# Substitutions in a nanobody directed at a tail assembly chaperone

The site on this tail assembly chaperone, from the Rhizobium/Agrobacterium group, posed a problem of mixed chemistry. Its largely helical surface interleaved acidic and basic side chains with nonpolar ones, so a binder had to cover hydrophobic surface without leaving nearby charges buried and unpaired.

Target sequence: MFKLIENLTAWWPVKVLEPDNDNPGSLKEETFEVEFVIRSREETKAHDKQRTELLKQLPVADDYRKDQAGATAKAEKIGAKVEAHDRKMDHLVIKNWRGVFDAKENPVPFSAAALDMALNHERIRVGINRAYDEAVSNDKARVGNSNA

Starting nanobody (VHH) sequence: QVQLVESGGGLVQPGGSLRLSCAASGFTFDRYSMNWVRQPPGKGLEWVSGISRSAWFSTYADSVEGRFTIIRDNDKKMVYLQMTSLKTEDTAVYYCAKDNNPGVPYPKDVEDFESEGQGTQVTVSS

The two are predicted to dock like this:
Amino acid sequence: MFKLIENLTAWWPVKVLEPDNDNPGSLKEETFEVEFVIRSREETKAHDKQRTELLKQLPVADDYRKDQAGATAKAEKIGAKVEAHDRKMDHLVIKNWRGVFDAKENPVPFSAAALDMALNHERIRVGINRAYDEAVSNDKARVGNSNA
Amino acid sequence: QVQLVESGGGLVQPGGSLRLSCAASGFTFDRYSMNWVRQPPGKGLEWVSGISRSAWFSTYADSVEGRFTIIRDNDKKMVYLQMTSLKTEDTAVYYCAKDNNPGVPYPKDVEDFESEGQGTQVTVSS
């Protein structure tokens, strides 16, 4: 039975490639799961547009030629705004996780602070973002045409 | 019919910057990952960068990471490649390519992409 709900969510595996210290120079795959909020098409489009408009403000060759220091500063400012936008979006679409443990093998409860700590690790951030795009891209139409 | 029209190439000195553009038509643009591939003089195609259909996920070849930024605009059906800190080894014809397989972009053989354009020449020379 398909249910139309405002906050569709999906648990999705996150695969993270970590250095394999037992085999230096190699990577190993670690996995945990994240509960993503699947944003509506309209919400996704609005957020994508906002991010795109920030990036389109990046300086071009002519700006660097006119004022290299000024163009560099503008690029850094826009980069910071994009990072802040992405962090805000991660917090909006990531509701929960499971299979995350501390060094003592105790579960790490999901929280905004724990998420921020995880997102500061580039390999984890990339893994989470890839998983979200997979969840959105591999959506099966959840047609709730039950014959009831 | 898929059409991908690249532009924005040119001659720049090492350390310079360019932004390449790709105008896409003839397919449902926001259903596909988009990529940049390049062909250096006398060599085969190599993958440069990819961006997922939602722009949520982007990836880069090691040789360009930190210097190039891929951008897509689904409303205008455009893909861009912002290039900075250009090196002589970045000299190539750059092509915009549609990923024929659904899903997220990641490094893969260039044979998996559909490129329909003539490309745009980037020459980095002192």

All structures, and every effect of a substitution on binding, were computed rather than measured. Each mutant was made from and compared with the reference, meaning the best design up to that point. Residues were numbered sequentially along each chain, without an antibody numbering scheme.

## 1. Asp30Leu

Taken on its own, Asp30Leu was predicted to be binding-neutral. Asp30, in the binder's first complementarity-determining region (CDR1), had formed a salt bridge with target Arg41, whereas leucine found no consistent partner. The ion pair apparently contributed little, as is common when water competes for the charges. Asp30 was retained.

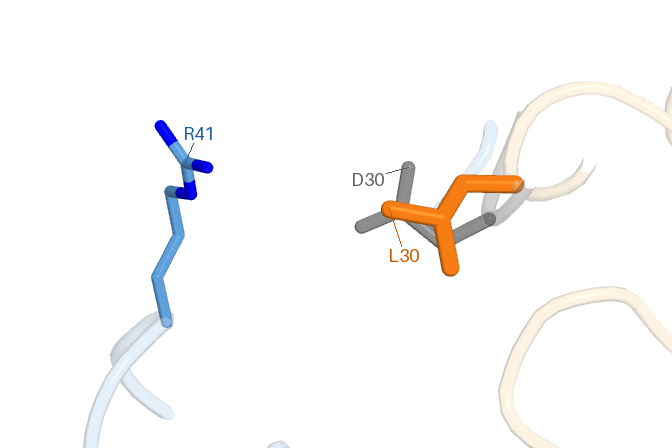
Asp30Leu is shown with the old side chain in gray, the new one in orange and target Arg41 in blue. Each close-up shows one of several predicted models, with close polar atoms joined by dashes; a bond that most other predictions lack is treated as absent in the text.

## 2. Ala55Gly

For Ala55Gly, the computed binding verdict was unfavorable. Ala55, in CDR2, had only grazed target Arg51, yet the glycine mutant could not be placed on the target with confidence. So light a contact hardly explained the loss, and the extra backbone freedom of glycine may instead have unsettled the loop. The substitution was dropped.

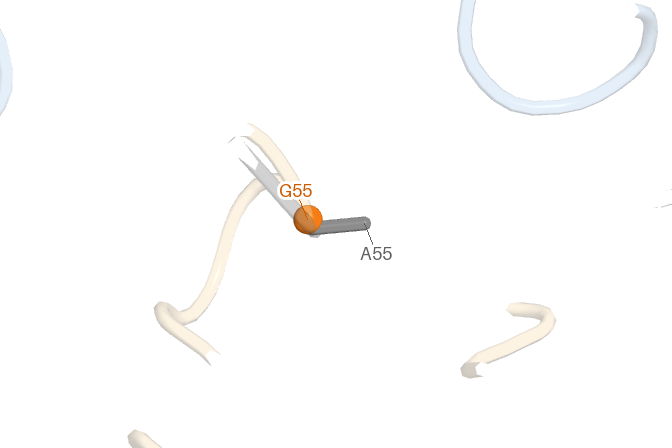
Ala55Gly is shown with no target residue near enough to be drawn.

## 3. Ala55Ser

Engineered into the reference, Ala55Ser was predicted to tighten binding. Serine kept the light contact with target Arg51 and also brushed target Asp48. A small hydroxyl-bearing side chain plausibly suited these charged neighbors, although no hydrogen bond appeared to account for the gain. This mutant became the reference.

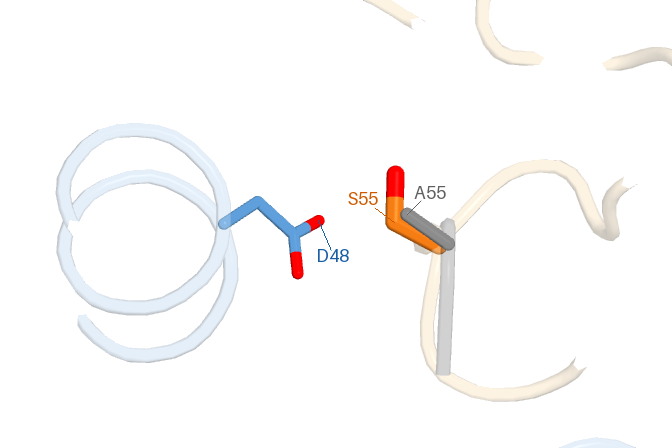
Ala55Ser is shown with target Asp48.

## 4. Gly103Tyr

On its own, Gly103Tyr appeared to disfavor binding in the model. Gly103, in CDR3, had made no lasting contact, while tyrosine lay against target Arg130 and Glu134, and the binder shifted. Binder Ser55 gained a backbone hydrogen bond to target Arg51, and binder Thr69 and Tyr106 met target Leu58 and Leu17, respectively.

In exchange, binder Arg19 lost its packing and hydrogen bond with target Lys56, and binder Asp30 lost its salt bridge to target Arg41. Accommodating the ring may have cost more than the new contacts returned. Gly103 was kept.

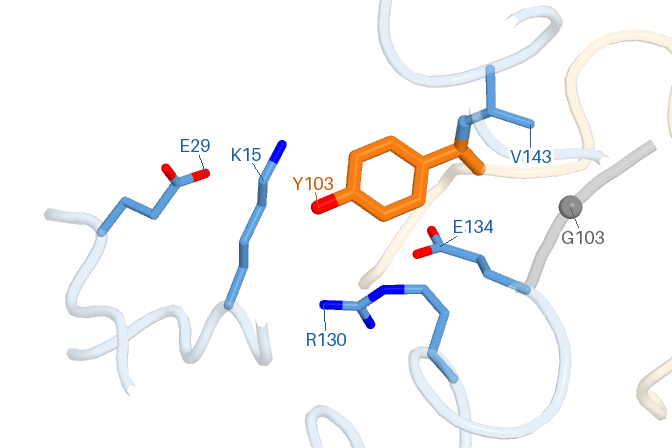
Gly103Tyr is shown with target Lys15, Glu29, Arg130, Glu134 and Val143, with the old binder superimposed on the new pose.

## 5. Arg31Tyr

The predicted binding verdict on Arg31Tyr was neutral. Neither side chain engaged the target consistently from this CDR1 position, which probably explained why a positive charge could be traded for an aromatic ring. The reference was unchanged.

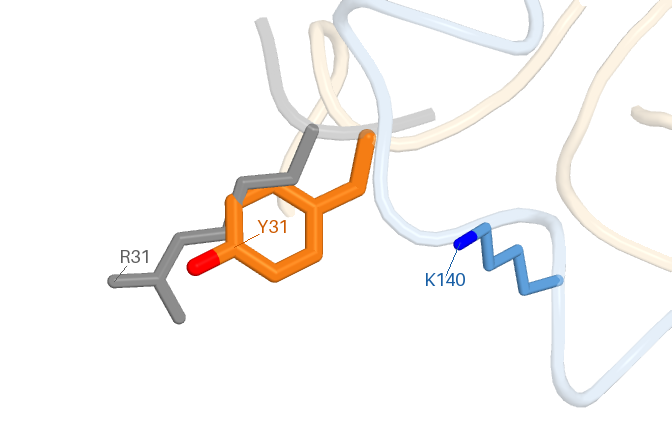
Arg31Tyr is shown with target Lys140.

## 6. Pro102Ile

Introduced into the reference, Pro102Ile preserved modelled binding. This CDR3 residue had no stable target contact before or after the change. The branched side chain thus found nothing to cover, and the backbone restraint of proline seemed dispensable. The substitution was not carried forward.

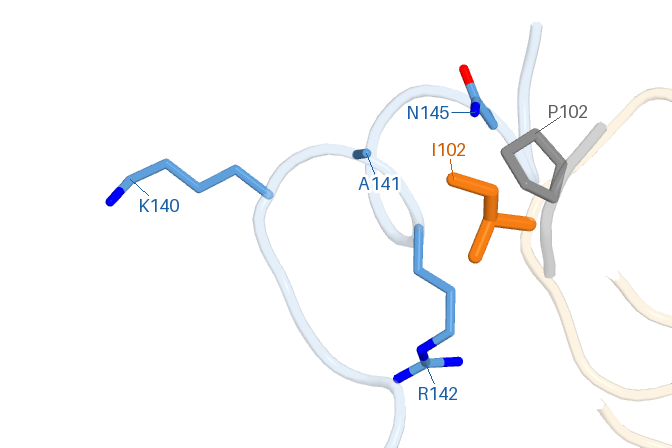
Pro102Ile is shown with target Lys140, Ala141, Arg142 and Asn145.

## 7. Ser52Gly

Considered alone, Ser52Gly was predicted to favor binding. Ser52, in CDR2, had rested against target Asp133 and hydrogen-bonded to it. Glycine scarcely reached that residue, but the pose changed and the backbones of binder Arg53 and Ser54 now bonded to it. Binder Ser55 also gained a hydrogen bond to target Asp48.

Removing the side chain may have let the loop settle around the Asp133 carboxylate, a good acceptor for backbone amide groups. This apparently outweighed the loss of binder Arg19's contacts with target Lys56 and of the salt bridge between binder Asp30 and target Arg41. The mutant, carrying Gly52 and Ser55, became the reference.

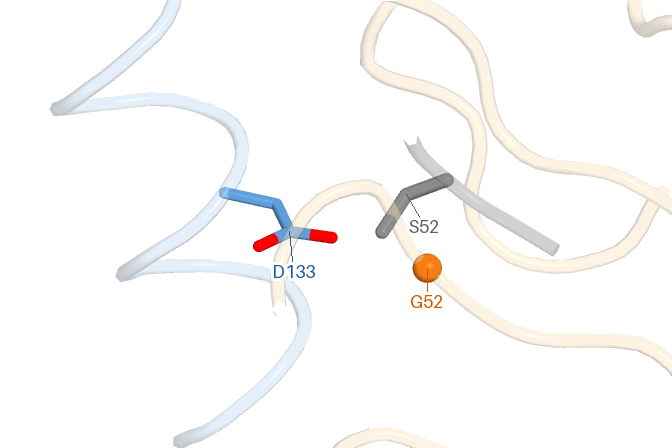
Ser52Gly is shown with target Asp133.

## 8. Trp56Val

For Trp56Val, the computed binding verdict was strongly unfavorable. The CDR2 tryptophan had nestled against target Asp86, Met89, Val93 and Tyr132 and hydrogen-bonded to target Asp90. Valine made only glancing contact with target Arg51, Asp86 and Asn129. Binder Ser58 also lost its backbone hydrogen bond to target Arg125, and binder Tyr106 parted from target Val126.

An indole offers both a broad nonpolar face and a hydrogen-bond donor, which seemed well matched to this partly hydrophobic, partly acidic patch. The small valine side chain could supply neither. Trp56 was retained.

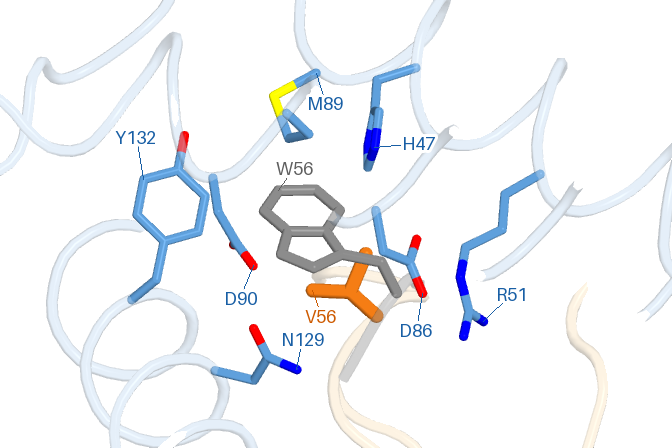
Trp56Val is shown with target His47, Arg51, Asp86, Met89, Asp90, Asn129 and Tyr132.

## 9. Ser54Ala

Built into the reference, Ser54Ala was expected to preserve binding. Ser54, in CDR2, had bonded to target Asp133 through its backbone and hydroxyl, whereas alanine only skimmed target Asp48 and Asp133. Binder Arg53, however, gained a salt bridge with Asp133 and a hydrogen bond to its backbone, which may have compensated. The reference kept Ser54.

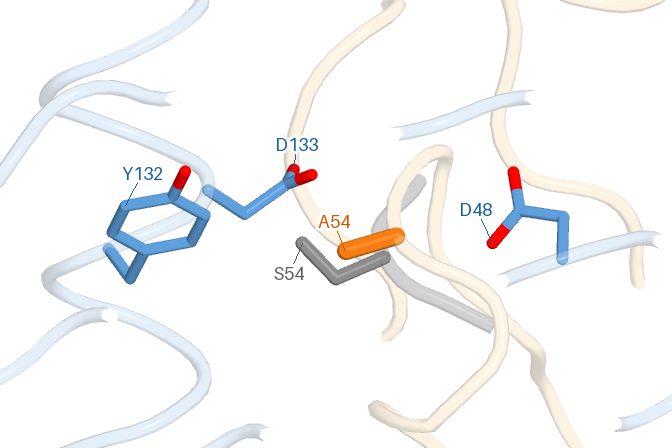
Ser54Ala is shown with target Asp48, Tyr132 and Asp133.

## 10. Ser55Ala

Taken on its own, the reversion Ser55Ala appeared binding-neutral in the model. Serine had packed against and hydrogen-bonded to target Asp48, with a backbone bond to target Arg51. Alanine kept just a faint contact with Asp48, while binder Ser17 moved from target Tyr64 to Ala61.

The earlier advantage of serine over alanine was therefore not evident with Gly52 present, and the contacts did not explain why. Ser55 stayed in the reference.

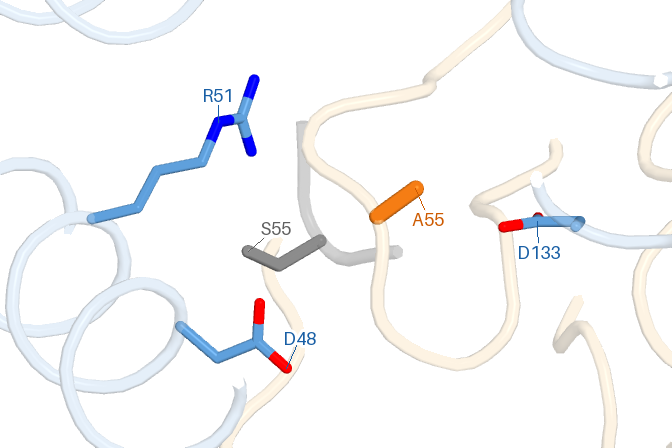
Ser55Ala is shown with target Asp48, Arg51 and Asp133.

## 11. Ser58Thr

The predicted binding verdict on Ser58Thr was favorable. At the end of CDR2, serine and threonine made the same backbone hydrogen bond to target Arg125. Elsewhere, binder Asp30 regained its salt bridge with target Arg41, binder Ser17 moved from target Tyr64 to Ala61, and binder Tyr106 no longer lay against target Val126.

No new contact of the threonine itself explained the gain. Its β-branched side chain, which tends to favor an extended backbone, may have steadied the strand. This mutant became the reference.

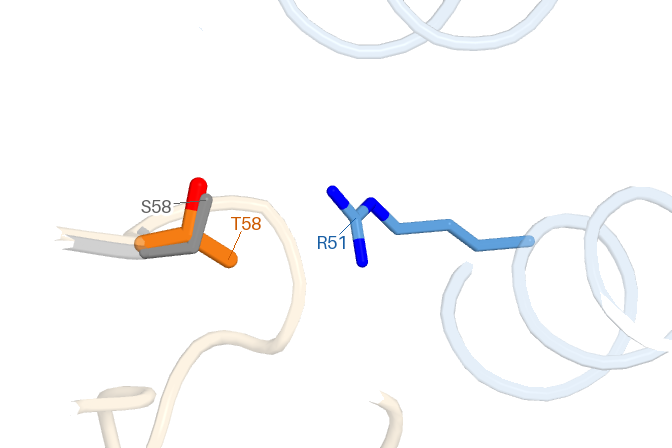
Ser58Thr is shown with target Arg51.

## 12. Tyr106Phe

Engineered into the reference, Tyr106Phe preserved predicted binding. The CDR3 tyrosine had only brushed target Arg130, and phenylalanine made no persistent contact, so the hydroxyl seemed unimportant. Target Arg41 lost its salt bridge with binder Asp30 but also its proximity to the like-charged binder Arg31, changes that may have offset each other. Tyr106 was kept.

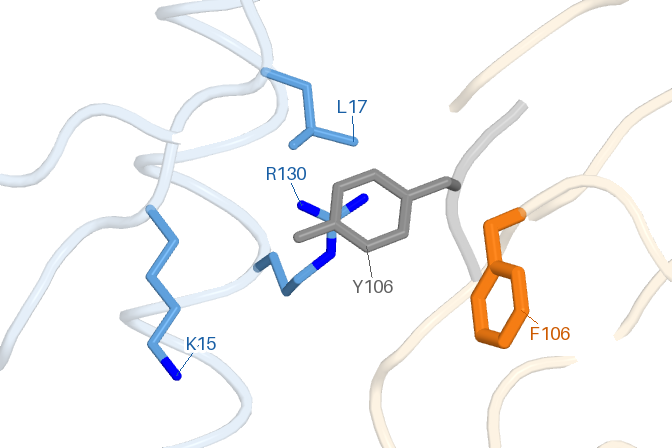
Tyr106Phe is shown with target Lys15, Leu17 and Arg130.

## 13. Ser55Gly

By itself, Ser55Gly was predicted to disfavor binding strongly. Glycine kept the backbone hydrogen bonds to target Asp48 and Arg51 but lost the side-chain bond and packing with Asp48. Binder Trp56 gained contact with target Arg51, and binder Asp73 came near the like-charged target Glu53.

Because alanine had been tolerated here, the missing hydroxyl was unlikely to be the whole cause. Glycine had now fared poorly in two backgrounds, suggesting that a β-carbon helped to hold the loop in shape. The substitution was dropped.

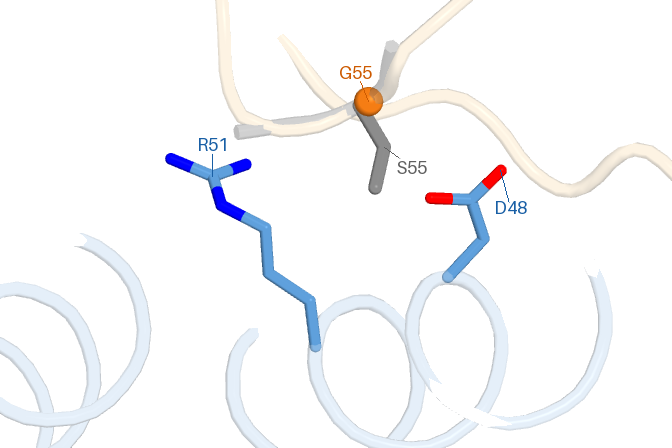
Ser55Gly is shown with target Asp48 and Arg51.

## 14. Tyr106Asp

For Tyr106Asp, the modelled binding verdict was neutral. The marginal contact with target Arg130 disappeared, and aspartate formed no salt bridge in its place. Together with the phenylalanine result, this suggested that binder position 106 was peripheral. The reference was unchanged.

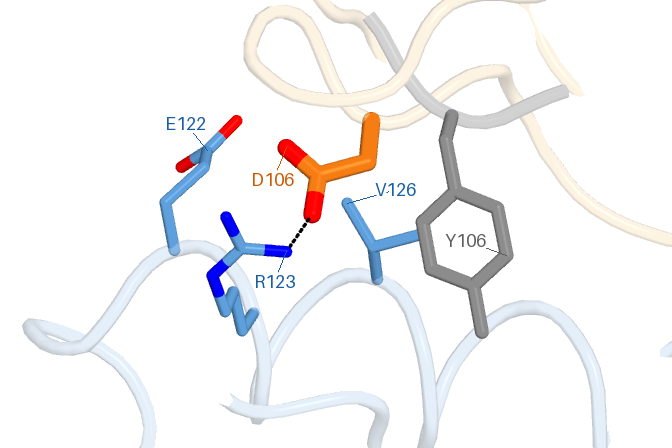
Tyr106Asp is shown with target Glu122, Arg123 and Val126, with the old binder superimposed on the new pose.

## 15. Ser54Lys

Placed in the reference, Ser54Lys was predicted to loosen binding. The serine's hydrogen bonds to target Asp133 gave way to slight contacts with target Thr44, Asp48, Asp133 and Val136, and lysine paired with neither acid. Binder Arg53 gained a salt bridge to Asp133 and binder Arg31 moved clear of target Arg41, but binder Asp73 approached the like charge of target Glu53.

Alanine had lost the same hydrogen bonds without penalty, so the length or charge of lysine was the likelier difficulty. Ser54 was retained.

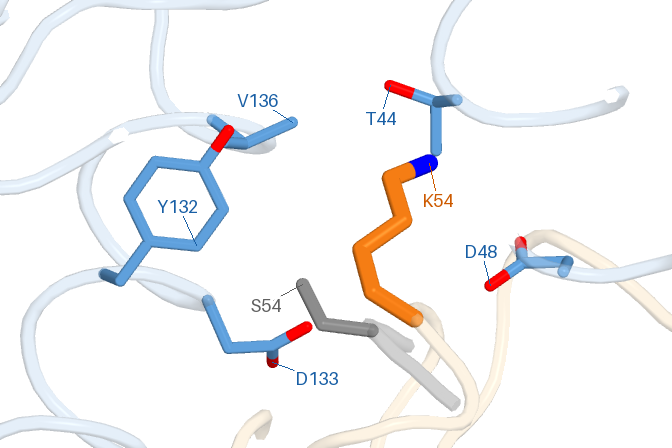
Ser54Lys is shown with target Thr44, Asp48, Tyr132, Asp133 and Val136.

## 16. Ser54Gly

Taken alone, Ser54Gly appeared to disfavor computed binding. Glycine kept the backbone hydrogen bond to target Asp133 but lacked the hydroxyl's bond, and binder Ser55 lost its backbone bond to target Asp48. Binder Asp30 and Arg31 both left target Arg41, while binder Trp56 gained packing against target Arg39 and Arg51. Given the tolerance of alanine, added loop flexibility seemed a better explanation than the absent hydroxyl. The substitution was not adopted.

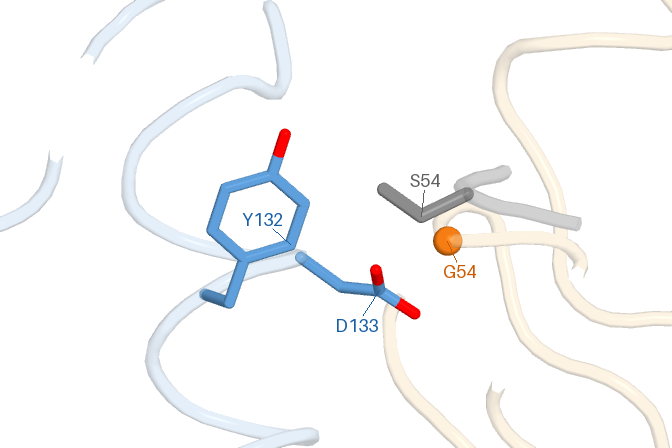
Ser54Gly is shown with target Tyr132 and Asp133.

## Final design and the preferences of the target

The best design combined Ser52Gly, Ala55Ser and Ser58Thr. Its predicted binding was far better than that of the starting nanobody, and its interface was modelled with confidence.

Final sequence: QVQLVESGGGLVQPGGSLRLSCAASGFTFDRYSMNWVRQPPGKGLEWVSGIGRSSWFTTYADSVEGRFTIIRDNDKKMVYLQMTSLKTEDTAVYYCAKDNNPGVPYPKDVEDFESEGQGTQVTVSS

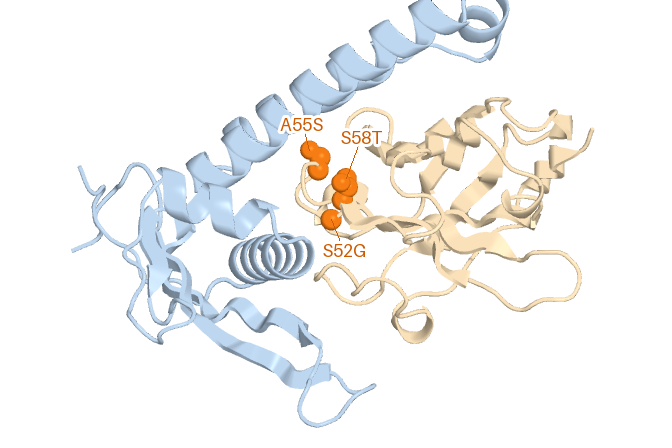
The whole final complex is shown with the target in pale blue, the binder in pale orange and the side chains that differ from the start as orange spheres.

The predictions favored an interface centered on CDR2. At binder position 56 they strongly preferred the large tryptophan to valine, with the indole covering target Met89, Val93 and Tyr132 and bonding to Asp90. Around it they favored glycine at 52, which apparently let the loop backbone reach target Asp133, small side chains at 54 and 55 facing target Asp133 and Asp48, and threonine at 58. Serine supplied hydrogen bonds at 54 and 55, although alanine did about as well at either once Gly52 was present.

Other contacts supported this core but were not tested by substitution. Binder Phe57 lay against target Val126, Asn129 and Arg130. In the binder's framework, Ile71 covered target Leu55, and Thr69 and Gln82 met target Leu58, while binder Asp73 and Asp75 paired with target Lys56 and Lys49, respectively.

The substitutions tried at binder positions 30, 31, 102 and 106 made little predicted difference. The changes to avoid, according to the predictions, were shrinking Trp56 and placing glycine at 55, followed by glycine or lysine at 54 and a bulky tyrosine at 103.